How does an antibody grip a surface where hydrophobic side chains lie among charges of both signs? It has to cover the greasy patches while giving the polar groups around them suitable partners. That is the problem posed by a site of helices and loops on our target, a DUF4258 domain-containing protein from Gammaproteobacteria. Every structure and outcome here is a model's prediction, untested by experiment.

The target sequence: MAKTAQSIAAELNEIMRKNGNECMTLKWAQFYKVCERERIADVIMENIAKHMKKNDLHIIYGNNVIVVRDFCWNPVMI

The starting antibody Fv: VH: DVQLQESGPSLVKPSQTLSLTCSVTGDSITSGTWSWIRKFPGNRLEYMGYVNFEGKTYYNPSLKSRISITRDTSKNQYYLDLNSVTTEDTATYYCANLARHYWGQGTLVTVSA VL: DIVLTQSPATLSVTPGNSVSLSCRASQSISDDLHWYQQKSHESPRLLIKYADERLSGIPSRFRGRGRGTRFRLSINSVETEDFGMYFCQQIYVEPLTFGGGTKLEIK

Predicted starting complex, target first:
């Protein structure tokens, strides 16, 4: 059975806690290793993001994979 | 607005290859995941497979030896080839992007001698 | 593969009455279940994602609930435009699978 989005989100949460618990960047190769797969559909990526929000985490799928914990971040002056 | 449109023959003979095209307008197939889904007579839906934003493919194991999904990013099209069809492959074939909630109109393909 | 069993197969209802459609998963899928409507000669239309999140533009008479293995779609005060097929879909694990559908028809 393939690794579930729920399990992936839990592992990313643990990695976050071990790496300063504010934000982290994963290369796609590292993200695929966490997912235990070589390819991914965006419906599964959306489901991972949904499960991560349950732990106040946001995931951004860019050139790298960025994970941010939703803190009370200080706003900039504009 | 985004539109997906299936095209191809409506009648295919047994043992032949069923070949369909999905033409996408309003969004680029270089982002997201682009799927084929079919609905059999009797309303059973089957997820067939996809090609993703990297151009990597996934095939439902029930079809793995017979299915091929490819894309042409310059035409913004992706394709279904289903080999060695039988009358049990008669279905309405949809192209879809499930995460973005896009579906084509569907095209009925009948496999008959 | 995760099997989704929908019941009943056909549900006959007089407009104005309320109905409830069932979807049962062969294993726990958390809340990773979507509901689609498909009317005659149309493509499927997503109504509810993640068991209970109604998409924008979907009438409030559609309500989803459930978690684990048992899910329901309720339609309060069925309207004539609601008749057609209803499918559940799990997005918990690949291959993505659909239920066998419930046909909602006029009594």

Numbering runs sequentially along each chain. Antibody residues are marked heavy or light, and the others belong to the target.

At the outset, the heavy chain holds the stretch from Glu38 to Val43 and reaches the aromatic rings of Trp28 and Tyr32. The light chain lies along the helix bearing Asn47 and sets acidic side chains against Arg37, Lys50 and Lys54. Each round makes substitutions in the best design so far, the incumbent, and is judged against it.

We begin with heavy Glu54Arg and light Tyr92Asn, and predicted affinity is far lower. In the incumbent, heavy Glu54 hydrogen-bonds to Tyr32, while light Tyr92 rests against Thr4. Reversing a charge or removing a ring could each be costly, but the variant cannot be placed reliably enough to read its contacts.

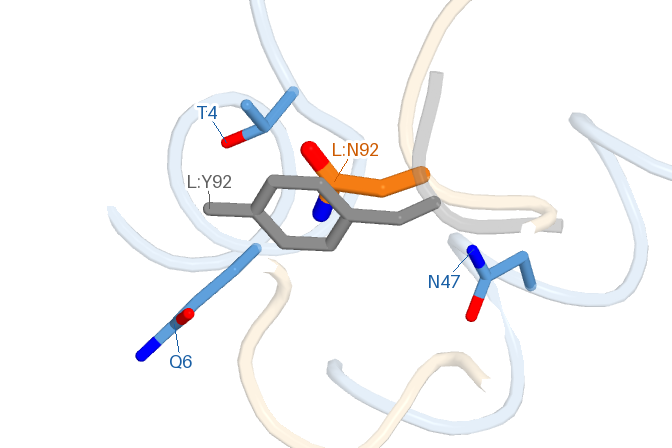
Light Tyr92Asn is shown with the old side chain gray, the new one orange, and target Thr4, Gln6 and Asn47 blue. These views use one predicted model apiece and draw its polar contacts as dashes; a bond that most other predictions lack is treated as absent in the text.

Round two, heavy Asn52Met with light Glu94Phe, gives a far poorer predicted binder. Heavy Asn52 normally hydrogen-bonds to the Ile40 backbone, and light Glu94 forms a salt bridge with Arg37. Neither hydrophobic replacement offers that chemistry, which may explain the loss, though the new binding geometry is uncertain.

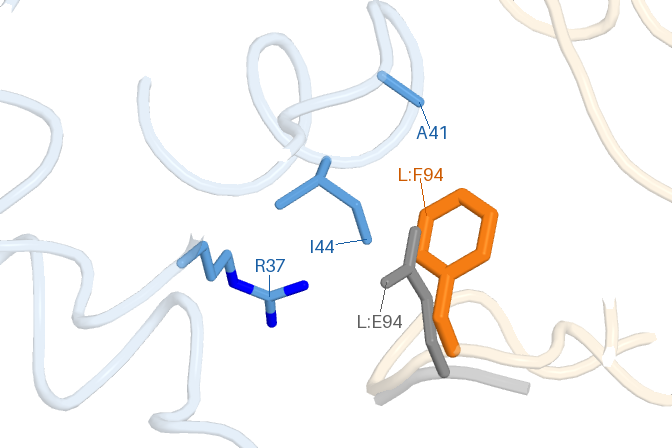
Light Glu94Phe appears beside target Arg37, Ala41 and Ile44.

With heavy Arg100Gln and light Glu94Gly in round three, predicted affinity is again much lower. Heavy Arg100 only grazes Asp42, so suspicion falls on removing the acid that pairs with Arg37. Without a trustworthy model of the complex, that remains an inference.

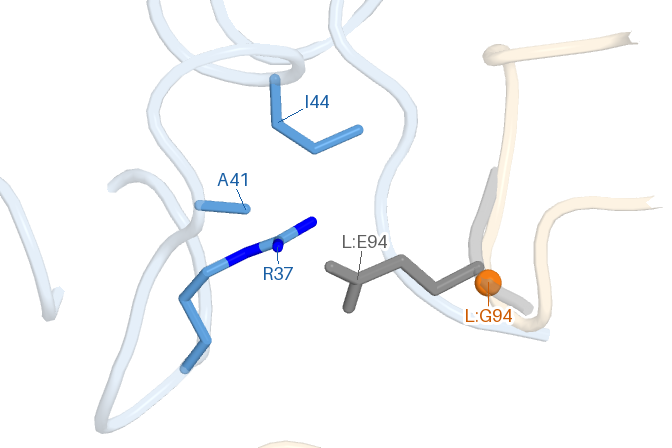
Light Glu94Gly is overlaid on the earlier pose, near target Arg37, Ala41 and Ile44.

Round four brings light Asp31Glu and light Leu96Phe, and the result is a far better predicted binder. Where the leucine in CDR-L3 hardly reaches Val43 and Ile44, the phenylalanine packs against both and against Ala41, apparently filling out a hydrophobic patch. Light Glu31 keeps the salt bridge to Lys54 but now simply lies against Lys50.

Nearby, light Asp32 loses its links to Lys50 and His51, while light Glu53 takes up a salt bridge with Lys50. The ring is an attractive explanation for the gain, but we cannot separate the substitutions. Both are carried forward.

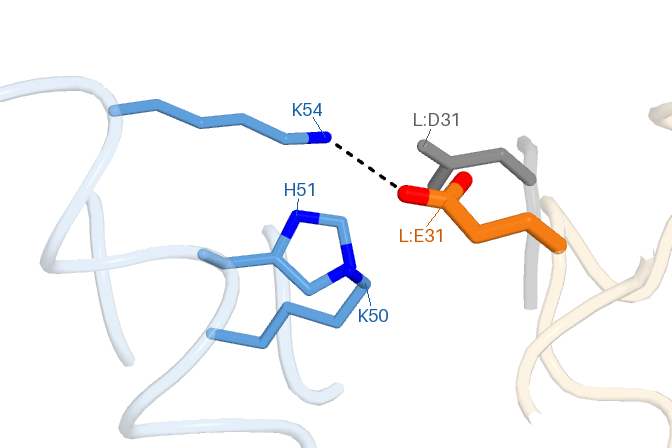
Light Asp31Glu is drawn with target Lys50, His51 and Lys54.

Heavy Glu54Leu and light Tyr92Ser, in round five, lower the predicted affinity. Leucine gives up the hydrogen bond to Tyr32, and serine only brushes Thr4. The changes extend to heavy Phe53, which loses its packing on Trp28 and Ile40, and heavy Lys56, which releases the Glu38 backbone. Perhaps the glutamate helps seat CDR-H2 as a whole.

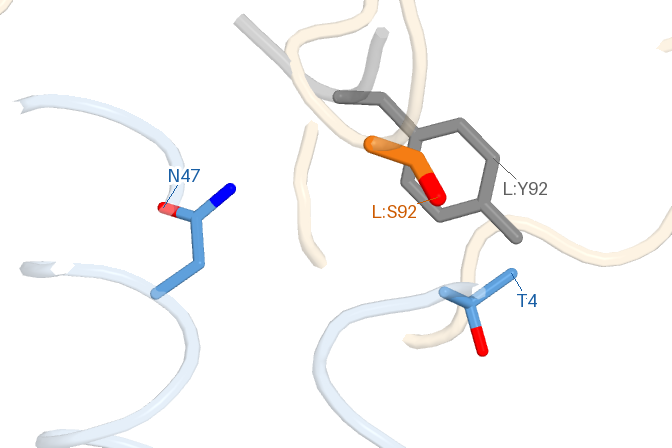
Light Tyr92Ser is seen alongside target Thr4 and Asn47.

In round six, heavy Thr33Glu and heavy Leu98Ile make a much poorer predicted binder. The threonine in CDR-H1 hydrogen-bonds to both the backbone and the side chain of Asp42. Glutamate keeps the backbone bonds and adds one to Val43, while heavy position 98 stays marginal, so contacts alone hardly explain the drop. Placing an acid beside Asp42 is a plausible cost.

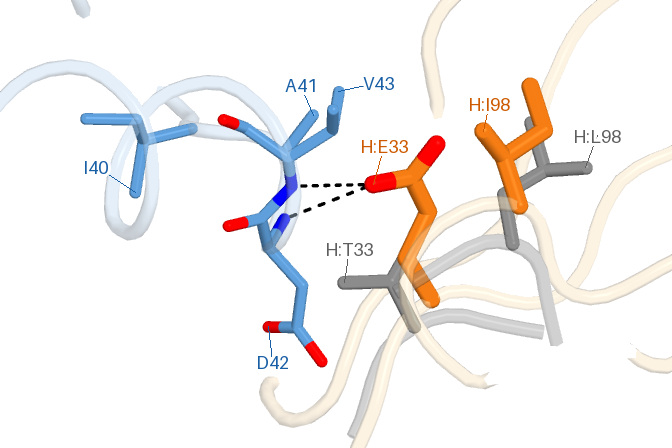
Heavy Thr33Glu and heavy Leu98Ile appear with target Ile40 through Val43.

Round seven pairs heavy Tyr50Ile with heavy Glu54Val, and predicted affinity is far lower. The incumbent's tyrosine lies against Ala41 and hydrogen-bonds to its backbone. Aliphatic replacements can supply neither that bond nor the one to Tyr32, and the model finds no convincing way to dock the variant.

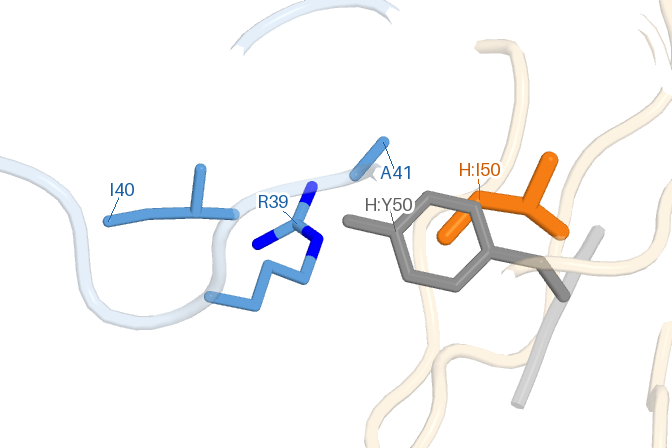
Heavy Tyr50Ile is shown near target Arg39, Ile40 and Ala41.

Next come heavy Thr33Met and heavy Glu54Gln, yielding a far poorer predicted binder. Methionine lacks the threonine's hydroxyl and may be too long for the space beside Asp42. Glutamine could in principle still bond to Tyr32, but the modelled arrangement is too doubtful to tell.

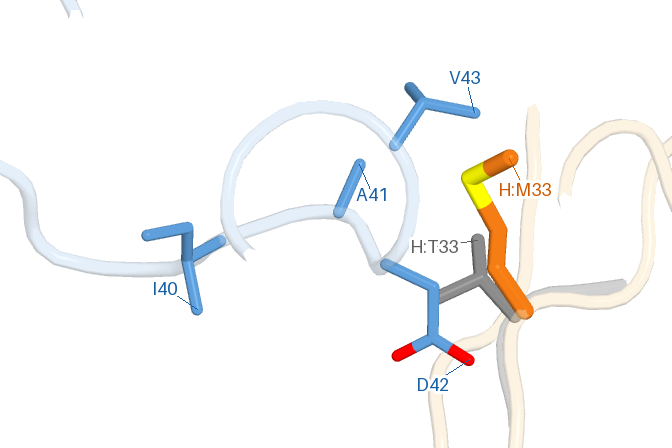
Heavy Thr33Met is drawn against target Ile40, Ala41, Asp42 and Val43.

Round nine combines heavy Phe53Trp, heavy Thr57Ala and light Glu94Leu, with much lower predicted affinity. Heavy Phe53 nestles against Trp28, Ile40 and Met45, where a larger ring might not fit. Heavy Thr57 uses its backbone to reach Arg39 in the starting design, which alanine could also do, but leucine cannot make the Arg37 salt bridge. No dependable structure emerges to settle the blame.

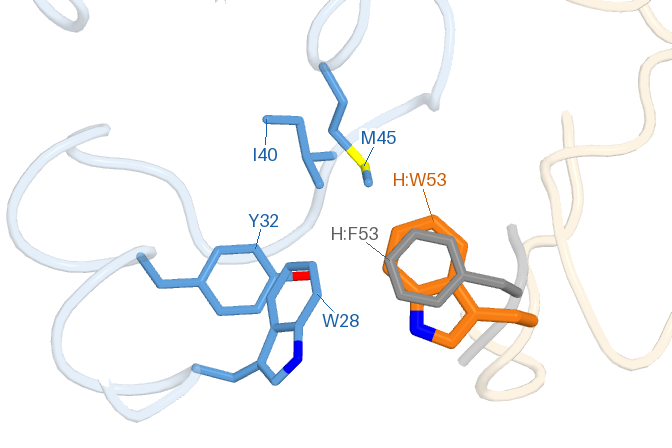
Heavy Phe53Trp is superimposed on the earlier pose, among target Trp28, Tyr32, Ile40 and Met45.

For light Tyr50Ile and light Ile91Lys, in round ten, predicted affinity is far lower. Both original residues hydrogen-bond to Asn47, the isoleucine through its backbone, and the tyrosine also covers Glu46 and Lys50. The variant's placement is unresolved, but a lysine here might bury a charge without a partner.

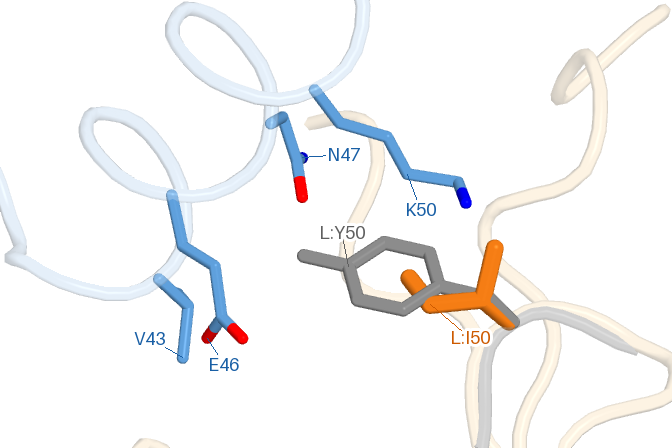
Light Tyr50Ile is laid over the earlier pose, with target Val43, Glu46, Asn47 and Lys50.

Heavy Ala99Leu, light Tyr50Phe and light Glu94Phe give a much poorer predicted binder in round eleven. Leucine adds bulk where alanine sits against Asp42, light position 50 loses its hydroxyl beside Asn47, and Arg37 again loses its acidic partner. Any of these could matter, and the new contacts cannot be assigned with confidence.

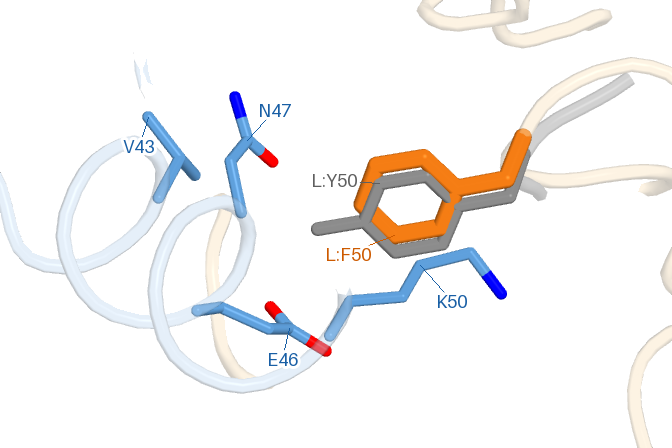
Light Tyr50Phe is placed on the earlier pose, beside target Glu46, Asn47 and Lys50.

Round twelve introduces heavy Thr33Val and heavy Phe53Asn, and predicted affinity comes out far lower. Valine preserves the packing on Ala41 and Asp42 and the bond from its own backbone, but the other hydrogen bonds to Asp42 disappear. Asparagine makes no lasting contact with the target. Polar anchoring and hydrophobic packing are lost together, and both probably count.

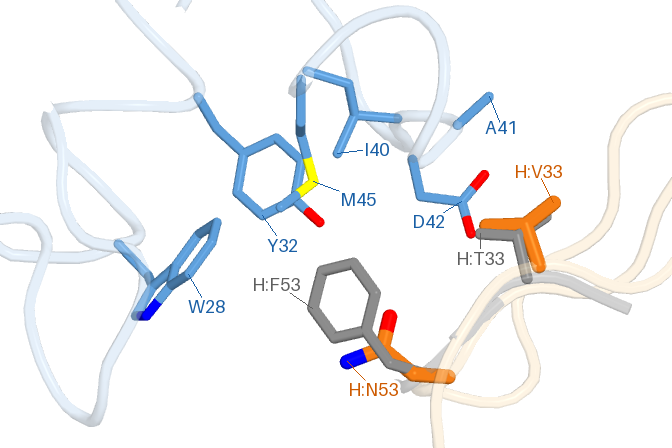
Heavy Thr33Val and heavy Phe53Asn appear with target Trp28, Ile40, Ala41, Asp42 and Met45.

In round thirteen, heavy Tyr50Leu, light Glu31Asp and light Tyr50Asn produce a far poorer predicted binder. Leucine scarcely reaches Ala41 and loses the bond to its backbone. Lys50 remains well supplied, engaging light Asp31, Asp32 and Asn50 as it leaves light Glu53. That suggests the missing heavy-chain tyrosine matters, although the light-chain substitutions may contribute.

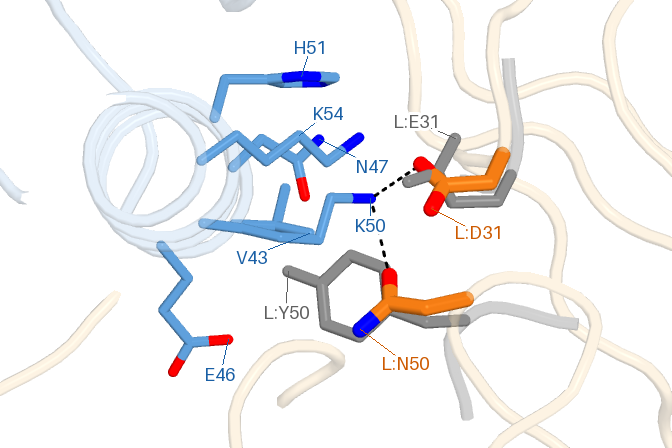
Light Tyr50Asn and light Glu31Asp are shown with target Glu46, Asn47, Lys50 and Lys54.

Round fourteen tries light Asp32Glu and light Tyr50Gly, and predicted affinity is higher. The aspartate hydrogen-bonds to Asn47, whereas the longer glutamate lies along Asn47 and bonds to His51. Glycine surrenders the tyrosine's packing, but its backbone bonds to Lys50. Removing the ring may make room for the glutamate, so the tyrosine looks dispensable in this pairing. Both substitutions join the incumbent.

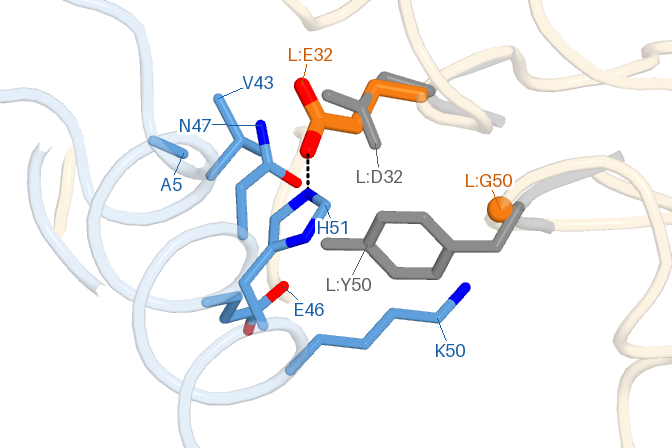
Light Tyr50Gly and light Asp32Glu are drawn near target Glu46, Asn47, Lys50 and His51.

Heavy Thr33Ser, heavy His101Gly and light Tyr92Arg make a better predicted binder in round fifteen. Serine keeps the threonine's packing and backbone bonds, though its side chain does not bond to that of Asp42. Arginine trades packing on Thr4 for a hydrogen bond to the Ala2 backbone. Heavy position 101 has no stable contact before or after, so any effect there is presumably indirect. Elsewhere, heavy Ala99 gains contact with Val43, and light Lys49 pairs with Glu46. The substitutions are kept together, with no way to divide the credit.

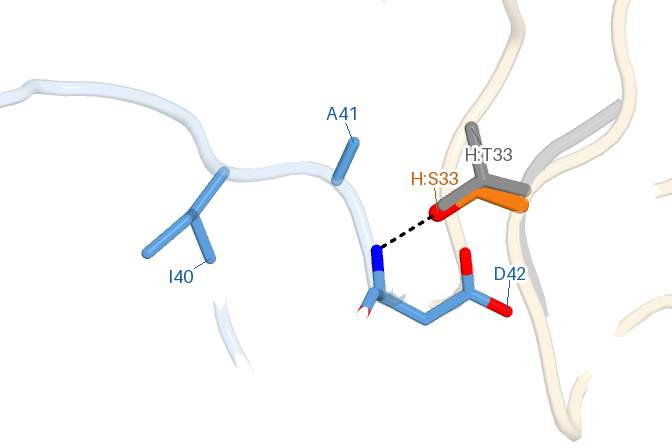
Heavy Thr33Ser is seen with target Ile40, Ala41 and Asp42.

This incumbent is the best design overall, with far higher predicted affinity than the start. It carries heavy Thr33Ser and His101Gly, and light Asp31Glu, Asp32Glu, Tyr50Gly, Tyr92Arg and Leu96Phe, and its interface is modelled with confidence.

Its sequence: VH: DVQLQESGPSLVKPSQTLSLTCSVTGDSITSGSWSWIRKFPGNRLEYMGYVNFEGKTYYNPSLKSRISITRDTSKNQYYLDLNSVTTEDTATYYCANLARGYWGQGTLVTVSA VL: DIVLTQSPATLSVTPGNSVSLSCRASQSISEELHWYQQKSHESPRLLIKGADERLSGIPSRFRGRGRGTRFRLSINSVETEDFGMYFCQQIRVEPFTFGGGTKLEIK

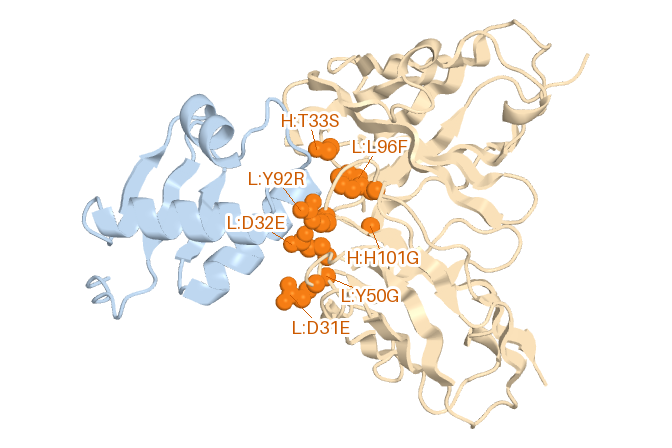
The whole complex shows the target pale blue, the antibody pale orange, and side chains that differ from the start as orange spheres.

So what does this target want? Bearing in mind that the substitutions always come in groups, the predictions favor a small hydroxyl side chain at heavy 33, beside Asp42. They favor keeping CDR-H2 intact, with heavy Tyr50 on Ala41, heavy Asn52 at the Ile40 backbone, heavy Phe53 against Trp28, Ile40 and Met45, and heavy Glu54 bonded to Tyr32.

On the light chain, they favor phenylalanine at light 96 over Ala41, Val43 and Ile44, and glutamates at light 31, 32 and 94 for Lys54, His51 and Arg37 respectively. Glycine suits light 50 alongside light Glu32, and arginine is accommodated at light 92.

They argue against long or hydroxyl-free side chains at heavy 33, against replacing the aromatics at heavy 50 and 53, and against removing the acids at heavy 54 and light 94. In these models, added hydrophobic bulk fares well where it meets a hydrophobic patch, and poorly where it displaces a polar partner.